Stepwise changes to a minibinder for a bacterial CPCC family cysteine-rich protein

Target sequence: MIQSSSVCCPCCGHRTLRERGAFEICPVCFWQDDGQDEHNAAESLGGPNEISLSEGRSNYKLFGASRRQDLTHVRLPRPDERVGDA

Starting binder, 89 residues: MSREDLALLIFRKLLVGESASHKMVNEALDEFLKIPGLSNRERFELVDAVFEELVEEYAKISIFAAKKADGLRKEIKRRMKKIFKKLAQ

Predicted complex (target, then binder):
């Protein structure tokens, strides 16, 4: 069965998830989406990623993964996953 | 059926599909907490033991499957800590 359109990972911003808040792992940045968003992004909730969404976003910008230990598992986004190409 | 086997049955449901909603996580935790004869410490130990087994099982499929299992272990423990903290008040 064909899946519905992808939604954006809150950490890296790429269109890599099927739905928000379903504990899916983003293949680009390795963030596990527990549903964190702008309302609680600065909070370290102790969930599956252990770090805050804000920290994961900063890490992605700095070295390309949500956490350093995940660097060997991440990949560059595919063209169909990228949002806002100029 | 042992407590370990029952806990495996309960938590494996979260890993069968590609997604595990917050509702599914809460339902699994509610079922787990109904298992009688366990102290709070024993419940944390059992969660760790069951998910260690699930992580090893799912690592044979992929690193993504193993990561999902390990992340759900952390989430279950986080929710249990909140429940037990409230009950102690």
């Amino acid at each position: 069965m064909i899946q519905s359109s992808s939604v954006c990972c809150p950490c890296c911003g790429h269109r890599t998830l099927r739905e928000r808040g379903a504990f899916e792992i983003c293949p680009v940045c390795f963030w596990q989406d527990d549903g964190q968003d702008e309302h609680n992004a600065a909070e370290s909730l102790g969930g599956p990623n252990e770090i805050s969404l804000s920290e994961g976003r900063s890490n992605y910008k700095l070295f390309g993964a949500s956490r350093r230990q995940d660097l060997t598992h991440v990949r560059l986004p595919r063209p169909d996953e990228r949002v806002g190409d100029a | 059926m042992s407590r370990e086997d029952l806990a495996l049955l309960i938590f494996r449901k979260l890993l069968v599909g590609e997604s595990a909603s917050h509702k599914m996580v809460n339902e699994a935790l509610d079922e787990f907490l109904k298992i009688p004869g366990l102290s709070n410490r024993e419940r944390f130990e059992l969660v760790d033991a069951v998910f260690e087994e699930l992580v090893e099982e799912y690592a044979k499929i992929s690193i993504f499957a193993a990561k999902k299992a390990d992340g759900l272990r952390k989430e279950i423990k986080r929710r249990m800590k909140k429940i037990f903290k409230k009950l102690a008040q």

The site centred on target strand residues F23, I25 and F30, bordered by loops carrying R18, A22, D34, P48 and E50. The binder met it with helix 4, helix 2 and the loop preceding helix 2. All structures and binding effects are computed estimates and would have to be confirmed by experiment. Each step was compared with the parent sequence, the best design up to that point. Residues are the binder's unless assigned to the target.

Step 1, A20V/L72G, changed a loop alanine that formed a backbone hydrogen bond with target A22 and a helix 4 leucine that lay against target F23. The variant was predicted to bind far worse and had no reliable pose. Glycine removes the nonpolar side chain and favors helices poorly, while branched valine may have strained the loop.

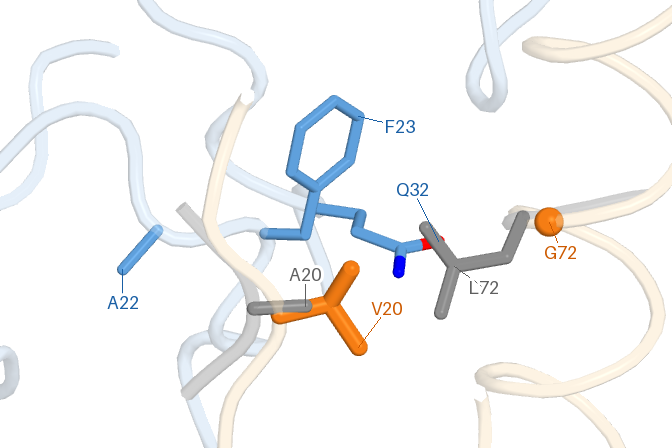
A20V/L72G near target A22, F23 and Q32, with old side chains gray, new ones orange and target residues blue. In every panel, a dashed line is a polar contact in that particular model; the description keeps to bonds found in a majority of the models.

In step 2, A20F/K68P replaced the same alanine and a helix 4 lysine that grazed target F23, I25 and Q32. Predicted binding was far worse, with no dependable placement. Proline probably disrupted the helix, although the bulky phenylalanine may also have interfered.

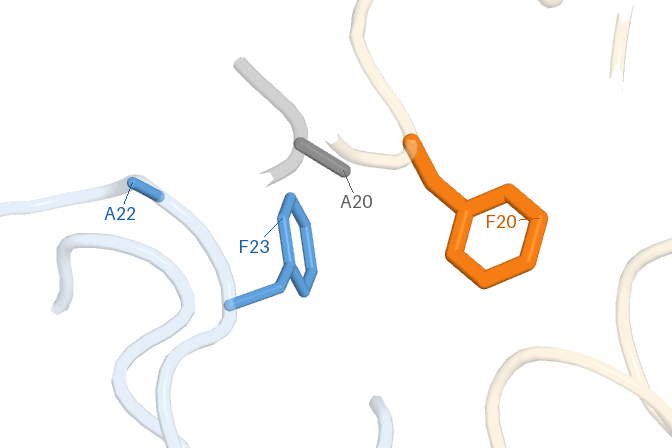
A20F, overlaid on the parent's pose, near target A22 and F23.

Step 3 introduced G71N/L72I/K74Y. G71 had only brushed target Q32 and P48, L72 rested on target F23, and K74 lay along target P48 and E50, forming a salt bridge with the latter. This design was predicted to bind far worse, and its pose was uncertain. Tyrosine cannot supply the charge pair, and asparagine may have crowded a close approach.

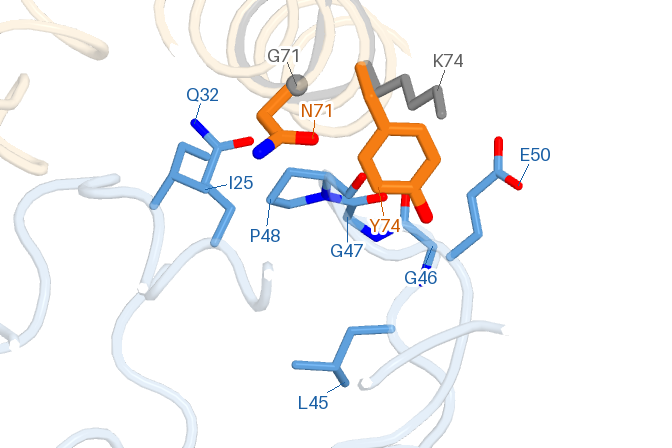
K74Y and G71N, overlaid on the parent's pose, near target Q32, P48 and E50.

Step 4, I63D/K68V, altered the isoleucine resting on target H73 and the lightly engaged K68. The model predicted far worse binding and settled on no clear complex. Aspartate put a charge in place of a nonpolar contact, and both new residues are weak helix formers.

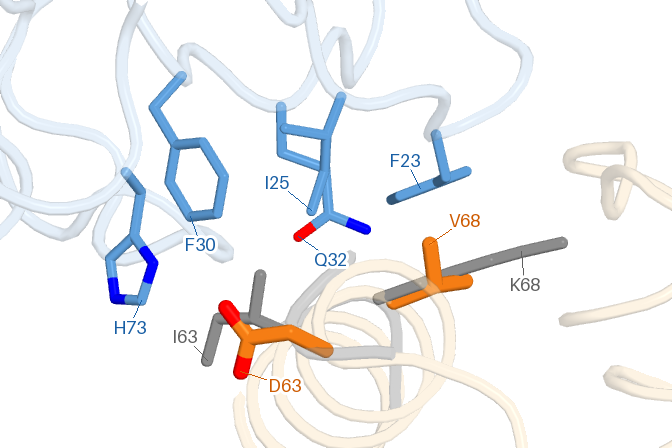
K68V and I63D near target F23, I25, F30, Q32 and H73.

E18S/A20M, in step 5, replaced the glutamate paired with target R18 and the alanine bonded to target A22. Again the design was predicted to bind far worse, without a trustworthy pose. Serine cannot form the salt bridge. Every larger residue at position 20 had accompanied a lost pose, suggesting limited room, though none was tested alone.

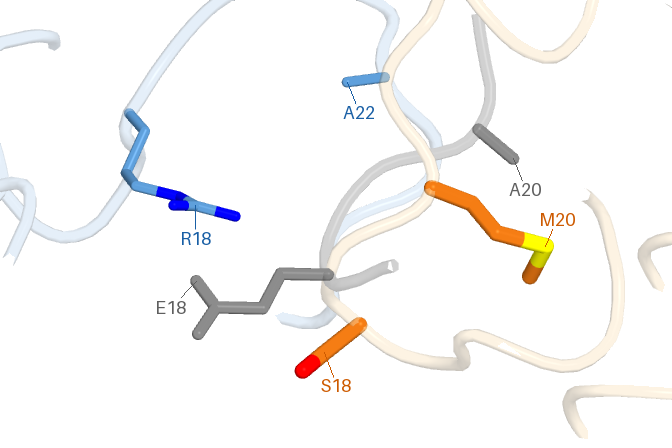
A20M and E18S near target R18 and A22.

Step 6 combined F44L/K68F. F44, in helix 3, had no persistent target contact, and K68 had only glancing ones. The variant was predicted to bind far better and became the parent sequence. F68 packed against target F23, L44 stayed off the interface, and E75 no longer sat close to the like-charged target D34. An aromatic ring plausibly suited this nonpolar surface better than lysine, although F44L may have contributed.

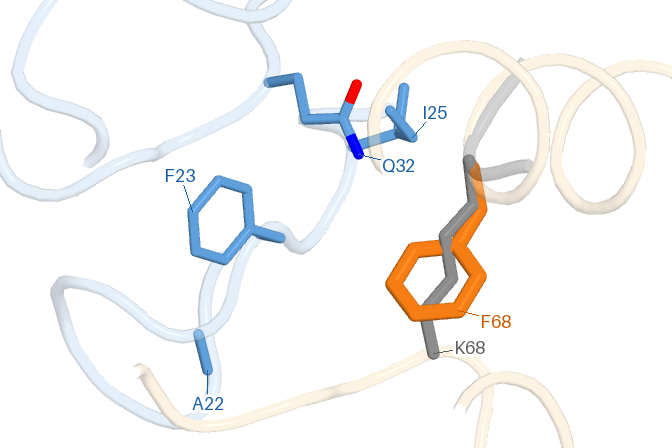
K68F near target A22, F23, I25 and Q32.

In step 7, E75L/R78N changed helix 4 residues that contacted target F23 and G46, respectively. Binding was predicted to be about the same, and the parent was retained. Both contacts persisted, N78 added a hydrogen bond to the target G46 backbone, and the F68 backbone bonded to target Q32. However, S19 lost its hydrogen bond to target E24 and V25 left target F23, so gains and losses may have cancelled.

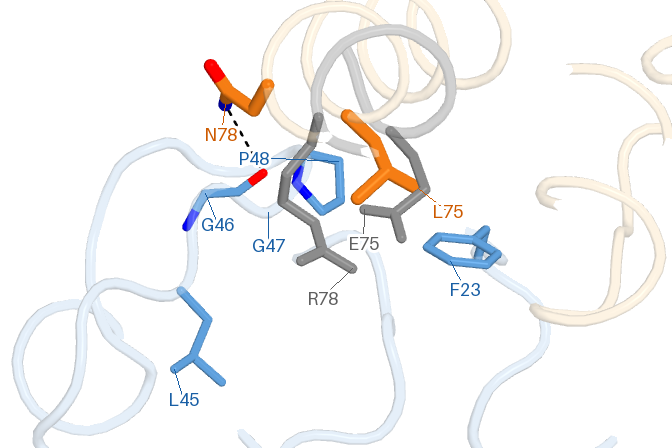
E75L and R78N near target F23, L45 and G46.

Step 8, G17K/F68K, changed a loop glycine with no stable target contact and the phenylalanine lying on target F23. The result was predicted to bind worse. K17 found no partner, and K68 formed a backbone hydrogen bond to target Q32 without packing on target F23. E18 paired with target R18, but E75 again approached target D34. Because L44 remained, the decline supported a role for the F68 ring, with G17K as a possible confounder.

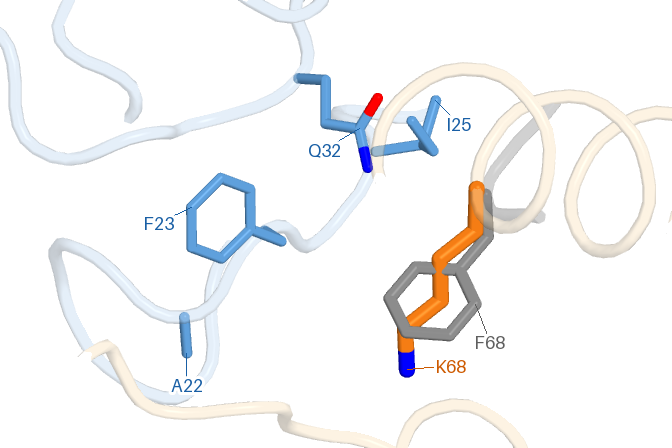
F68K near target A22, F23, I25 and Q32.

Step 9 made L9K/F68M/L72V. L9, in helix 1, was off the interface, whereas F68 and L72 both touched target F23. Far worse binding was predicted. M68 still reached that ring, but the shorter V72 did not, and V25 also lost it. S19 shifted from target E24 to A22, and H22 bonded to the target G21 backbone. Thinner coverage of target F23 was a likely cause, and K9 may have disturbed the fold.

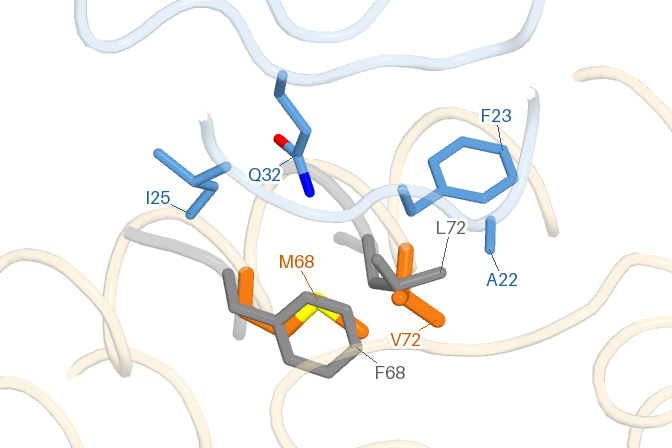
F68M and L72V near target F23, I25 and Q32.

Step 10, L6K/I76M, involved residues in helices 1 and 4 that made no lasting target contact. This design was predicted to bind better and was adopted as the parent sequence. Neither new residue engaged the target, while S19 traded its bond to target E24 for packing on target A22. The contacts did not clearly explain the gain.

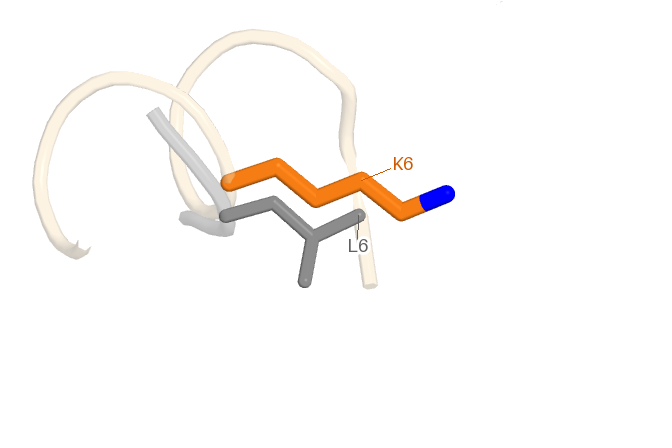
L6K, with no target residue near enough to be drawn.

F68Y/K74F followed in step 11, changing the ring on target F23 and the lysine spanning target P48 and E50. The pair was predicted to bind far worse. Y68 kept its packing, but F74 touched only target E50, with no salt bridge. Losing the charge pair and the proline contact probably mattered, though a cost from the tyrosine hydroxyl could not be excluded.

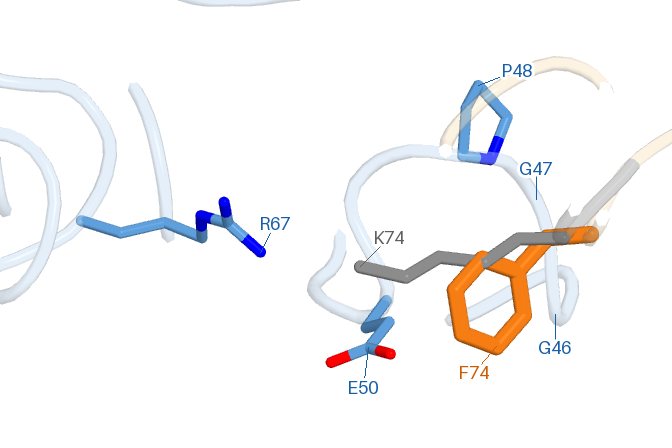
K74F near target P48, E50 and R67.

Step 12 tested E18W/H22Y. E18 had paired with target R18, and H22, in helix 2, had packed on target F23 and hydrogen-bonded to the target D34 backbone. Predicted binding was worse. W18 merely skimmed target E24, and Y22 target G21. S19 moved back to target E24, and K74 stopped packing on target P48 and E50. The larger rings apparently could not replace the specific polar contacts.

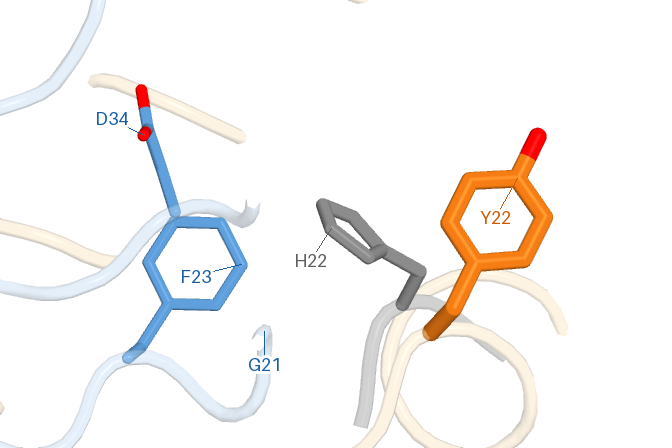
H22Y near target G21, F23 and D34.

In step 13, F68L/E75K altered two residues in contact with target F23. The variant was predicted to bind far worse. Both replacements still touched that ring, but V25 did not. K74 gained a bond to the target P48 backbone while losing its packing on target E50, and E18 approached the like-charged target E24. Leucine's smaller surface or the charge reversal may have shifted the fit.

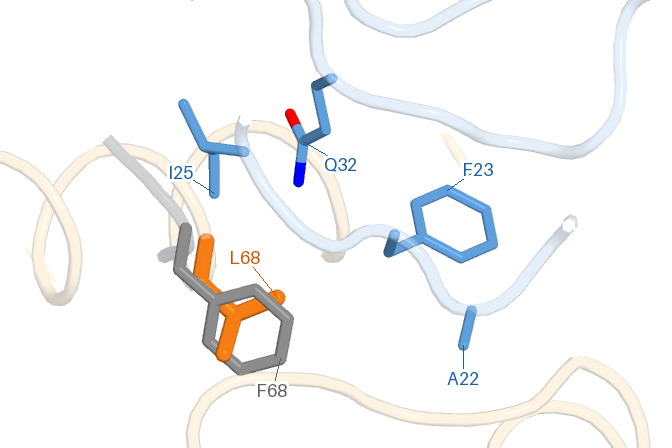
F68L near target A22, F23, I25 and Q32.

Step 14 introduced L15A/H22Q/N40E. L15 and N40 had no regular target contacts, while H22 met target F23 and the D34 backbone. The design was predicted to bind better and became the parent sequence. Q22 preserved both interactions and added a hydrogen bond to the target G21 backbone, and the F68 backbone bonded to target Q32. A flexible amide seemed well suited to bridging backbone groups, but A15 and E40, still off the interface, could have helped indirectly.

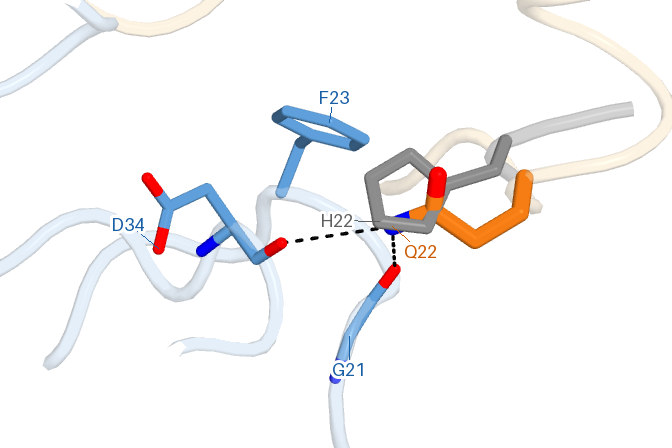
H22Q near target G21, F23 and D34.

Step 15 was K67A/G71I/R78N. K67 had lain across target I25 and F30 and bonded to the target P48 backbone, despite the nearby positive charge of target R67. G71 sat at the margin of target Q32 and P48, and R78 by then rested on target L45. Far worse binding was predicted, with no credible pose. Since R78N had been tolerated alongside E75L, shortening K67 or crowding position 71 seemed the likelier cause.

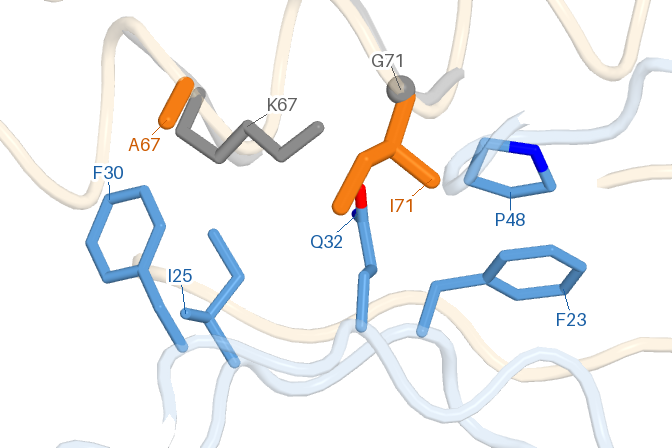
K67A and G71I, overlaid on the parent's pose, near target I25, F30, Q32 and P48.

Step 16, K74G/R78L, replaced the lysine on target P48 and E50 and the arginine on target L45. It was predicted to bind worse. G74 made no sustained contact, and L78 only grazed target L45, G46 and G47. The binder probably lost much of its hold on this loop.

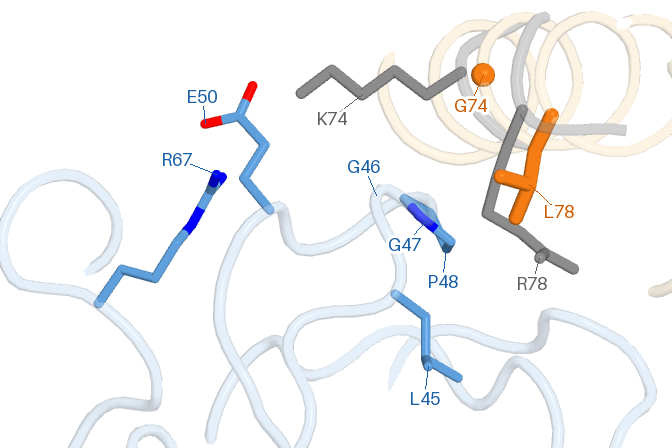
K74G and R78L near target L45, G46, G47, P48 and E50.

The best design came from step 14 and carried L6K/L15A/H22Q/N40E/F44L/K68F/I76M. It had a confidently modelled interface and was predicted to bind far better than the starting binder.

Final sequence: MSREDKALLIFRKLAVGESASQKMVNEALDEFLKIPGLSERERLELVDAVFEELVEEYAKISIFAAKFADGLRKEMKRRMKKIFKKLAQ

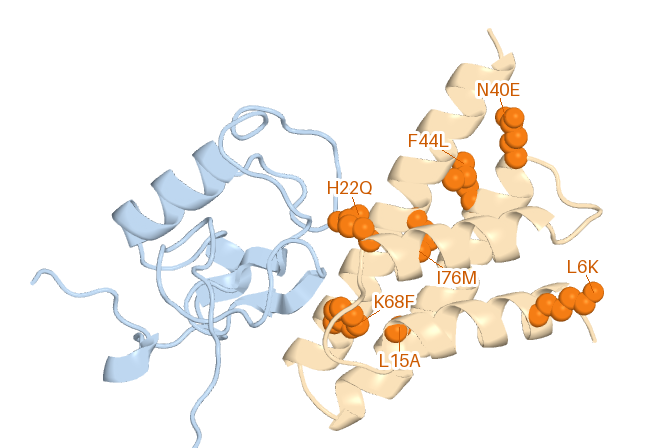
The final complex, with the target pale blue, the binder pale orange and side chains that differ from the start shown as orange spheres.

Overall, the predictions favored broad coverage of target F23 by phenylalanine at binder position 68 and leucine at 72, supported by V25 and E75. F64 and the long side chain of K67 covered target I25 and F30, and I63 met target H73. Around this patch, the favored designs had glutamine at 22 for the target G21 and D34 backbone, glutamate at 18 for target R18, and lysine at 74 for target P48 and E50. The predictions argued against enlarging A20 or G71, shortening K67 or L72, removing the K74 charge, and placing proline or new glycines in helix 4. Because every step combined changes, these preferences for individual positions remain inferences.